The binder covers a surface of a SnoaL-like protein from Bradyrhizobium that is built mostly from strands, with a small contribution from a helix and a loop. Acidic side chains lie among hydrophobic ones on the strands, while the helix presents a lysine and a tyrosine. The binder is an antibody Fv.

Target sequence: MRTLISSASHTAIIALTALVSAAFAQAAGGRGSLVDARAIVAAELAGEKALGPCRIDGEAWMTYPVPADLARKYLGRRTGASPAPPPASPRATIDPRGARPEIFCSNAEHRGRRDAAITALGPGERTTQISLGYTFPAFDAAGRTAIVIVEHDVGTWRREDDGSRVRTSGEMFGAAHVYKKRGRRWTLVADDEVYSGLY

Starting heavy and light chains: VH: EVQLVQSGAEVKKPGSSVKVSCKASGYTDTVDAVSWVRQAPGQGLEWMGEIDLYDDTTYYAQKFQGRVTITADESTSTAYMELSSLRSEDTAVYYCARGRKSHKALEYWGQGTLVTVSS VL: NFMLTQPHSVSESPGKTVTISCTRSSGSIGNYNVQWYQQRPGSAPTTVIYRYVIRSSGVPDRFSGSIDSSSNSASLTISGLKTEDEADYYCQSNEGSSSNVVFGGGTKLTVL

Predicted complex (target, then binder):
């Protein structure tokens, strides 16, 4: 289950689930510079093979906390790393100049586009629909190592010979992407699975 | 695209050791693991172990624990597998393979290195 | 430890569909990623499917992966069979760490 939480200036989400939000924890250590966060997410996008139209929610970061074992291994923290409230939205971090507005859409817009693509299938055709989720980077105390949790939600639908449309596969998985700062660049240095599942 | 080039075929006597190299084209980044897989003639694939390029942590299949050593040299983008105390049943093609740890896949494979153990 | 069991061989005619099964002996199949590899005679294996269902770059969409929780198995399905699909196919899985990686015994696909 995914819960989206807006930036500190917005109250976006009332969830039915128990929400562990790190609104107060590690504010100074978790803030990292916005310049650093933009560099990390730019590196994420440069390597993202599943990037495309309407795949990223521009208003809400994924709110999955870094698992405690990964926070210890990479960030030197004794407990799980829950970042401070992000200082900017995903859109404002990823695309501050508005150069690529097409990669963003709300969850409702994504569902509508998915449903339209499924409806438009011809006989025997398939469509694969991808949603990408990112956490705001969680930094170590020195601001030189960071973790982003990346989620891929991948579903495939097919039109059957009888005209029906069925989901033929569904997968959600999350990975911890670990970055280290070298000079002014952030380089991906580790990639660990956090979760996976079929639906 | 990453290419993995392995060292050439070797003929070894029983009781000796072999060290096979696996060089990646371009710079090796640390997000991958490098695995070693062998295949005896007419047989299936058998995982031997791997090395996590982030911190050089190694994992070995129980069958090979104590006989296999896997290492990596980041400066040359080369991983190595050394198998000691060779026996005739160690005759096989030895493959290196690599991929991102989170994918849990052996995404790129070397061409294989035939090691023949004969008296 | 766990095992992955595959049929020793399967055969089918060109244009038809074949499914190769991979049954896990312990632990739920859906908790541990499954990969599929193709190996033609005299060649190194190549990756066809990873993480249950994701096709590797350059793999035709007639190759697909699936799982069945009730039989605790994964499957590779090849539709529109072509003679170049004749190869050995291996599944592979793990136990959540790299220390216990297992291949299935392999399945020889013959296209007649």
């Amino acid at each position: 289950m995914r819960t989206l939480i807006s930036s500190a200036s917005h109250t976006a989400i009332i969830a039915l689930t128990a929400l562990v939000s790190a609104a107060f924890a590690q504010a100074a250590g978790g803030r990292g510079s916005l310049v650093d966060a933009r560099a990390i997410v730019a590196a994420e996008l440069a390597g993202e093979k599943a990037l495309g139209p309407c795949r990223i929610d521009g208003e809400a970061w994924m709110t999955y906390p870094v698992p405690a074992d990964l926070a210890r291994k990479y960030l030197g923290r004794r407990t799980g790393a829950s970042p401070a409230p992000p200082p900017a939205s995903p859109r404002a971090t990823i695309d501050p100049r508005g150069a690529r507005p097409e990669i963003f859409c709300s969850n409702a817009e994504h569902r509508g586009r998915r449903d339209a693509a499924i409806t438009a299938l011809g006989p025997g055709e398939r469509t694969t629909q991808i949603s990408l989720g990112y956490t705001f980077p969680a930094f170590d105390a020195a601001g030189r190592t960071a973790i982003v949790i990346v989620e891929h939600d991948v579903g495939t639908w097919r039109r059957e010979d009888d005209g029906s449309r069925v989901r033929t596969s569904g997968e959600m998985f999350g990975a911890a992407h670990v970055y280290k700062k070298r000079g002014r660049r952030w380089t991906l240095v580790a990639d660990d699975e956090v979760y996976s599942g079929l639906y | 695209e990453v290419q993995l080039v392995q060292s050439g075929a070797e003929v070894k006597k029983p009781g000796s050791s072999v060290k096979v190299s696996c060089k990646a084209s371009g710079y090796t980044d640390t997000v991958d693991a490098v695995s070693w897989v062998r295949q005896a003639p007419g047989q299936g694939l058998e995982w031997m172990g791997e090395i996590d390029l982030y911190d050089d942590t190694t994992y070995y299949a129980q069958k090979f624990q104590g006989r296999v050593t896997i290492t990596a040299d980041e400066s040359t983008s080369t991983a190595y597998m050394e198998l000691s105390s060779l026996r005739s049943e160690d005759t096989a093609v030895y493959y290196c393979a690599r991929g991102r740890k989170s994918h849990k896949a052996l995404e790129y494979w070397g061409q294989g290195t035939l090691v023949t153990v004969s008296s | 430890n766990f095992m992955l069991t595959q049929p020793h061989s399967v055969s089918e005619s060109p244009g038809k569909t074949v499914t190769i099964s991979c049954t896990r002996s312990s632990g739920s199949i859906g908790n541990y990623n499954v990969q599929w590899y193709q190996q033609r005679p005299g060649s190194a294996p190549t990756t066809v499917i990873y993480r249950y269902v994701i096709r590797s770059s350059g793999v035709p969409d007639r190759f697909s992966g699936s799982i069945d929780s009730s039989s605790n198995s994964a499957s590779l399905t090849i539709s529109g069979l072509k003679t170049e699909d004749e190869a050995d196919y291996y599944c592979q899985s793990n136990e959540g760490s790299s220390s216990n990686v297992v291949f299935g015994g392999g399945t020889k696909l013959t296209v007649l």

Every structure and effect described here is a computational prediction, with no experimental confirmation. Numbering is sequential along each chain. Binder residues are labelled heavy or light, and unlabelled residues belong to the target.

In the starting design, heavy T30 in CDR-H1 hydrogen bonds to the backbone of V189, and heavy V31 rests against L188, V189 and A190. In CDR-H2, heavy Y54 lies against Y74, V189 and A190, while heavy D55 forms a salt bridge with K73. CDR-H3 follows an acidic stretch: heavy R100 pairs with D191, heavy K101 with D192 and heavy K104 with E193, and heavy S102 hydrogen bonds to D191. In CDR-L2, light R51 contacts F173, light Y52 contacts L198 and light V53 contacts E171.

Swap in light N33S in CDR-L1 and light V101A in CDR-L3, and predicted binding ends up far stronger than at the start. Light N33 grazes E193 and S196, whereas the serine grazes E171. Light position 101 has no consistent target contact in either form. The pose shifts, giving light R51 a salt bridge to E193 and bringing light Y52 against E171 and light I54 against V154. Heavy K101 moves clear of the like-charged K73, and heavy S102 loses some packing. The gain plausibly comes from this repositioning, though neither edit can be credited alone. Both are carried forward in the best design so far.

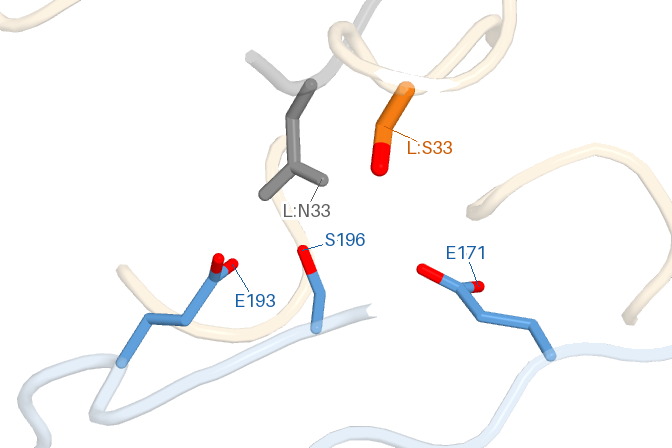
Light N33S is shown with target E171, E193 and S196, with the old side chain gray, the new one orange and the target residues blue. In every panel, a dashed line is a polar contact in that particular model; only those that persist from model to model count as bonds in the text.

Adding light R51N to the best design so far should make binding far weaker. This CDR-L2 arginine forms salt bridges with E171 and E193 while lying against F173. With asparagine, the binder cannot be placed reliably on the target. A short, neutral side chain probably cannot hold the two carboxylates, and the arginine stays.

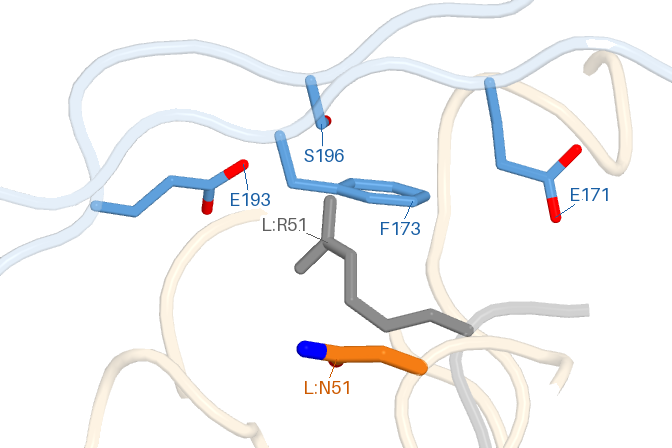
Light R51N is shown with target E171, F173, E193 and S196.

With light R51F, the binder is expected to bind much less tightly than the best design so far. Phenylalanine settles against E171, M172, F173 and S196, and light V53 picks up a contact with E171, but the arginine's salt bridges are gone. Packing appears to be a poor substitute for charge pairing between these glutamates, so the edit is dropped.

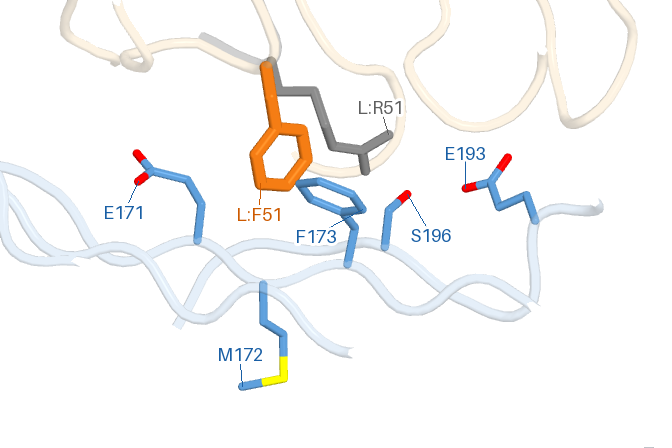
Light R51F is shown with target E171, M172, F173, E193 and S196.

Here heavy S102K in CDR-H3 and light G30I in CDR-L1 are examined together. Predicted binding is greatly diminished. Beforehand, heavy S102 hydrogen bonds to D191 and light G30 only brushes L198; afterward, no dependable pose emerges. Lysine might seem suited to an acidic patch, but it may be too long for the serine's place. The effects of the two edits cannot be separated, and neither is kept.

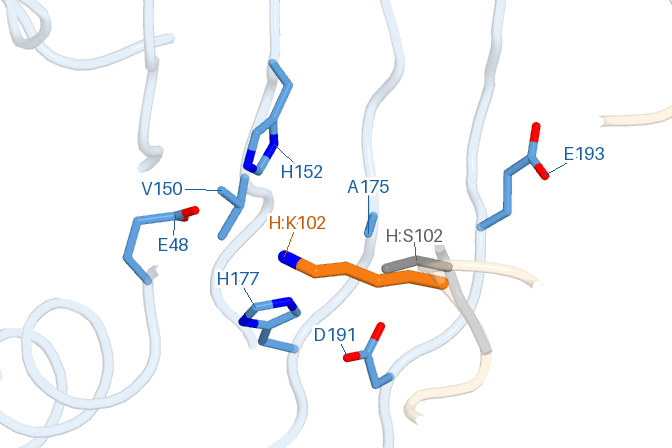
Heavy S102K is shown with target residues including A175, H177, D191 and E193.

Swap in heavy Y54E and the result is a weaker predicted binder than the best design so far. The tyrosine covers Y74, V189 and A190. Glutamate retains the A190 contact and hydrogen bonds to Y74, but it brings a negative charge close to D192. The salt bridge from heavy R100 to D191 also disappears. Lost aromatic packing and charge repulsion likely outweigh new contacts elsewhere, including those of heavy E107 and heavy Y108 with K49. The tyrosine stays.

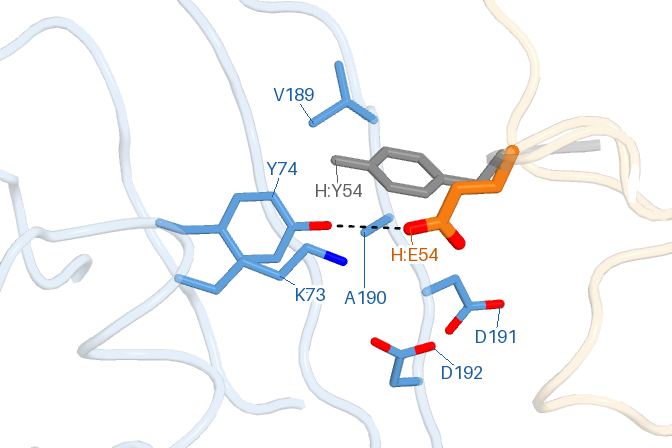
Heavy Y54E is shown with target residues including Y74, V189, A190 and D192.

Adding heavy S102R and light Y52H should make binding far weaker. These edits replace the serine that bonds to D191 and the CDR-L2 tyrosine that lies across E171 and L198. The resulting complex is too uncertain for new contacts to be read. Crowding at the first site or poorer packing at the second could be responsible, and both edits are set aside.

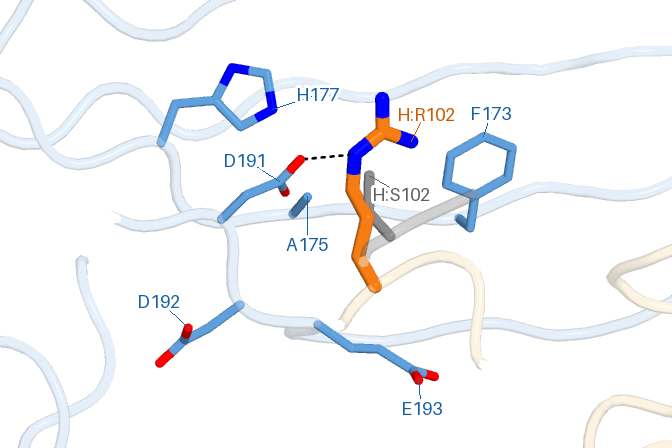
Heavy S102R is shown with target residues including F173, H177, D191 and E193.

With light R51W, the binder is expected to bind far less tightly. Tryptophan offers a broad ring that could in principle meet F173, but it has no positive charge for E171 and E193, and no reliable binding arrangement is found. Size alone does not seem to replace what arginine supplies, so the best design so far is unchanged.

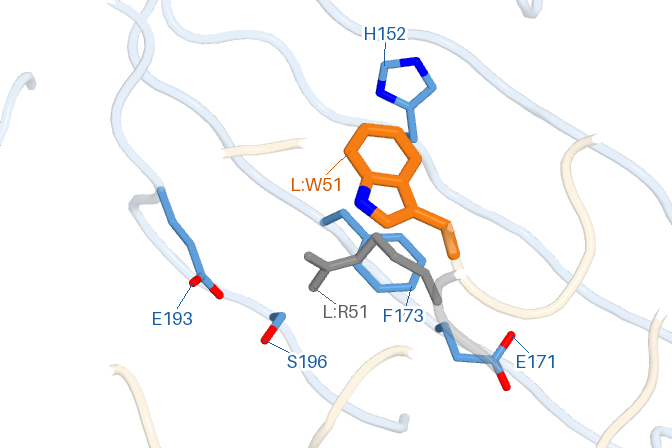
Light R51W is shown with target H152, E171, F173, E193 and S196.

Here the edit is heavy K104P in CDR-H3, and modelled binding is greatly diminished by it. The lysine forms a salt bridge with E193, whereas proline makes no lasting target contact. Light R51 also loses its bridges to E171 and E193, and heavy K101 again approaches K73. Proline restricts the backbone and cannot donate a hydrogen bond, so it may both remove a polar contact and unsettle the neighbouring interface. It is not kept.

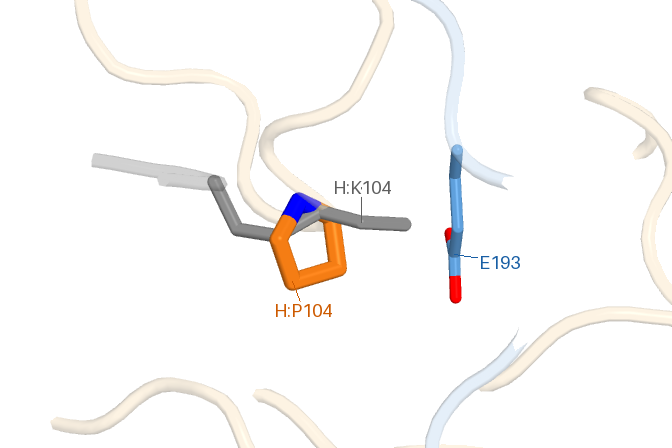
Heavy K104P is shown with target E193.

Swap in light R51S and the binder ends up with far weaker predicted binding. The arginine's contacts with E171, E193 and F173 give way to a complex with no well-defined pose. Serine is polar, but presumably lacks the reach and charge to engage both glutamates. The arginine is retained.

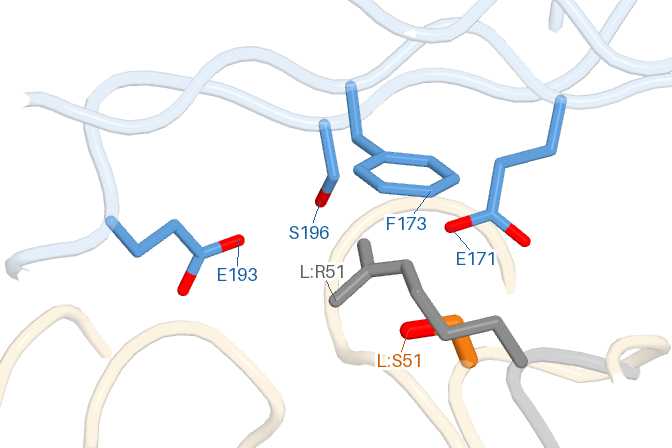
Light R51S is shown with target E171, F173, E193 and S196.

Adding heavy R100K and light Y52I should make binding weaker than in the best design so far. Heavy K100 still lies against D191 but does not reproduce the arginine's salt bridge. Light I52 keeps the contact with L198 and loses the one with E171. Heavy S102 gains a backbone hydrogen bond to D191, apparently too little to compensate. Either loss could explain the decline, and neither edit is carried forward.

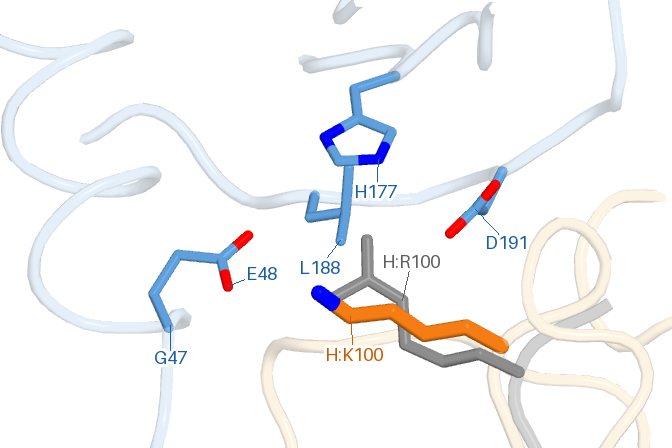
Heavy R100K is shown with target G47, E48, H177, L188 and D191.

With light R51Y, binding is expected to be much less tight. Tyrosine combines a ring with a hydroxyl, yet the design has no trustworthy placement on the target. Asparagine, phenylalanine, tryptophan, serine and tyrosine differ widely in shape and all lack a positive charge, which suggests that the arginine's pairing with E171 and E193 is what matters. The edit is dropped.

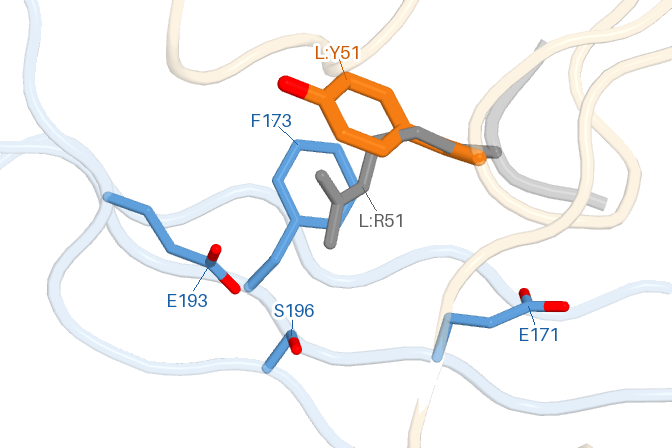
Light R51Y is shown with target E171, F173, E193 and S196.

Here heavy S102R is examined on its own. Computed binding is greatly diminished. The serine hydrogen bonds to D191, while the arginine design leaves the pose unresolved. This edit is therefore enough to cause a large loss without light Y52H. The position probably needs a compact side chain close to the target strand, even with acidic residues nearby, and the serine stays.

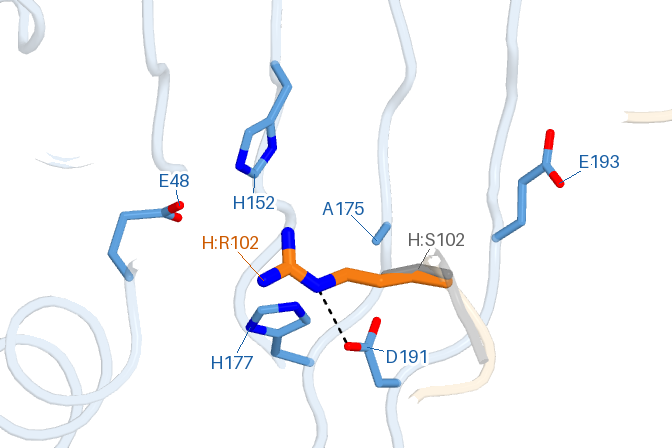
Heavy S102R is shown with target residues including E48, H152, H177 and D191.

Swap in heavy K104V and the design is predicted to be a weaker binder. Valine only skims E193, where lysine makes a salt bridge. Packing changes elsewhere, with heavy Y54 reaching K73, heavy S102 settling against D191 and heavy V31 losing touch with D191. The likely cost is that a nonpolar side chain offers the E193 carboxylate no partner. The edit is not kept.

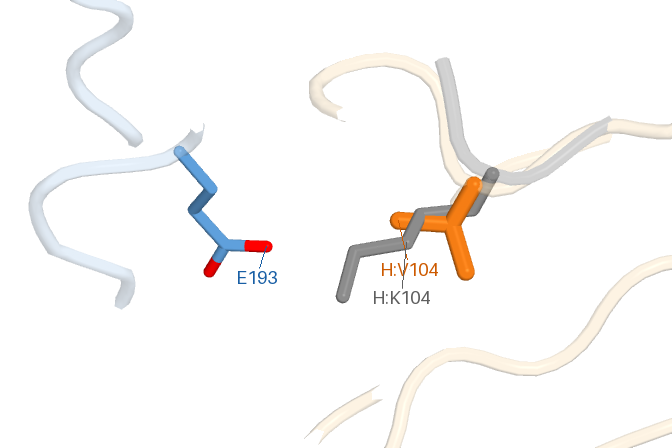
Heavy K104V is shown with target E193.

Adding heavy K104H should make binding tighter than in the best design so far. Histidine replaces the salt bridge to E193 with a hydrogen bond, while heavy K101 gains packing against D191 and light I54 against I130. This suggests that the position needs a well-placed polar contact more than a full positive charge, and that histidine lets other parts of the interface fit more closely. The edit joins the two light chain edits in the new best design so far.

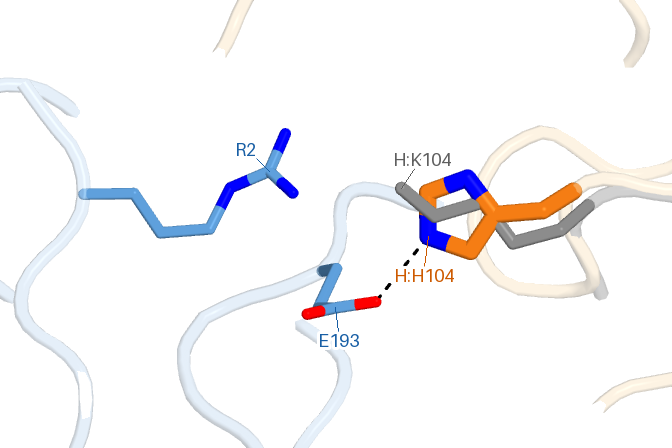
Heavy K104H is shown with target R2 and E193.

With heavy T30I, the binder is expected to bind about as tightly as the best design so far. The threonine's hydrogen bond to the V189 backbone is exchanged for hydrophobic contact with L188, and heavy K101 loses its packing against D191. The gains and losses seem to balance, and the threonine is retained.

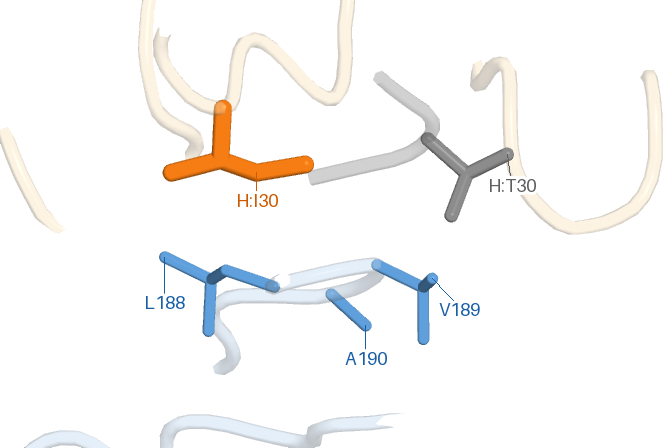
Heavy T30I is shown with target L188, V189 and A190, with the old binder laid onto the new pose.

Here light G96Y in CDR-L3 is examined. Predicted binding is essentially unaffected. The glycine has no persistent target contact, and the much larger tyrosine only just reaches E193. The position appears to have room for a ring but little for it to engage. The edit is not carried forward.

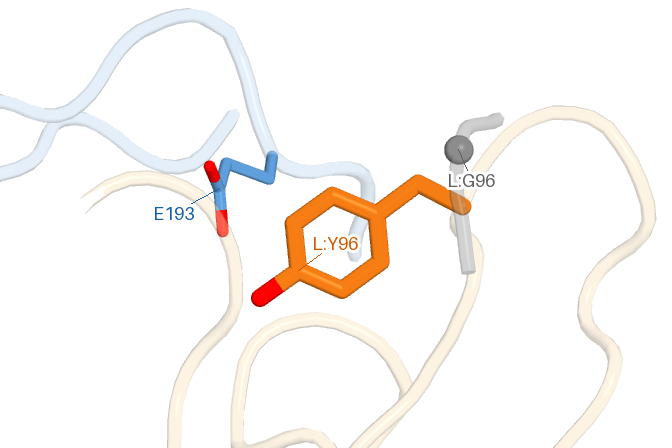
Light G96Y is shown with target E193, with the old binder laid onto the new pose.

Swap in heavy A33P in CDR-H1 and predicted binding ends up stronger than in the best design so far. Neither alanine nor proline is in regular contact with the target. The change at the interface is in how the backbone of heavy S102 hydrogen bonds to D191, and the contacts do not clearly explain the gain. Proline may steady CDR-H1 in a useful shape. The edit is kept.

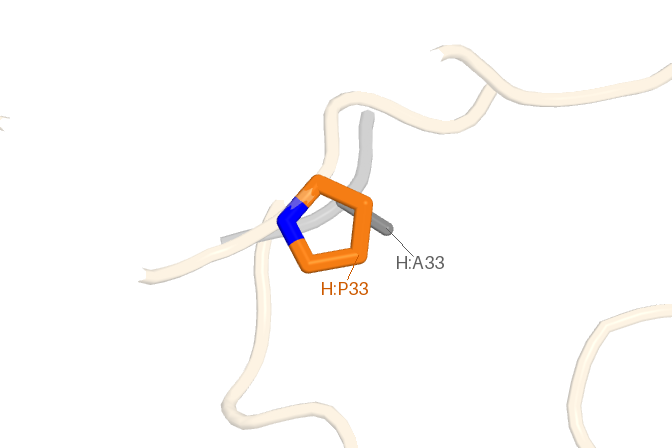
Heavy A33P is shown with no target residue close enough to be drawn.

The best design overall carries light N33S, light V101A, heavy K104H and heavy A33P, and is predicted to bind far more strongly than the starting design.

Its heavy and light chains: VH: EVQLVQSGAEVKKPGSSVKVSCKASGYTDTVDPVSWVRQAPGQGLEWMGEIDLYDDTTYYAQKFQGRVTITADESTSTAYMELSSLRSEDTAVYYCARGRKSHHALEYWGQGTLVTVSS VL: NFMLTQPHSVSESPGKTVTISCTRSSGSIGNYSVQWYQQRPGSAPTTVIYRYVIRSSGVPDRFSGSIDSSSNSASLTISGLKTEDEADYYCQSNEGSSSNAVFGGGTKLTVL

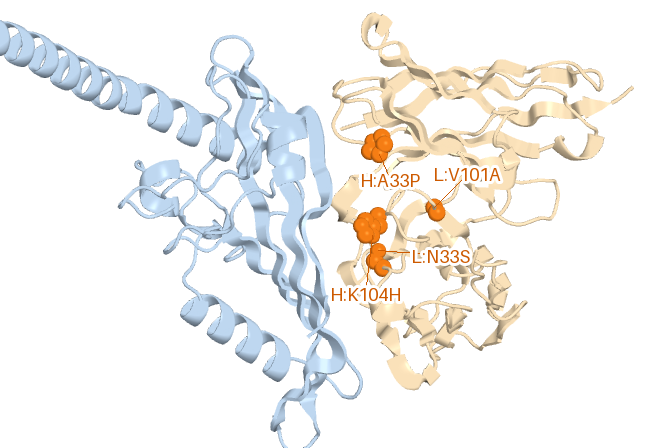
The whole final complex is shown with the target pale blue, the binder pale orange and the side chains that differ from the start as orange spheres.

The predictions favor a binder that meets this target's acidic strand residues with side chains of suitable length and chemistry. The clearest preference is for light R51, which spans E171 and E193 while resting on F173. They also favor the small hydrogen-bonding heavy S102 at D191 and a hydrogen bond donor for E193 at heavy position 104, where histidine outranks lysine. Salt bridges from heavy R100 to D191, heavy K101 to D192 and heavy D55 to K73 complete the charged contacts, though none of these positions is tested alone.

Around these polar contacts, the favored design places aromatic heavy Y54 against Y74, K180, V189 and A190, heavy V31 against L188 and V189, light Y52 against E171 and L198, and light I54 against I130 and V154. Heavy P33 and the combination of light S33 and light A101 are favored despite little direct contact, while heavy position 30 tolerates isoleucine and light position 96 tolerates tyrosine. The predictions argue against neutral replacements for light R51, long basic side chains at heavy position 102, proline or valine at heavy position 104, and an acidic side chain at heavy position 54.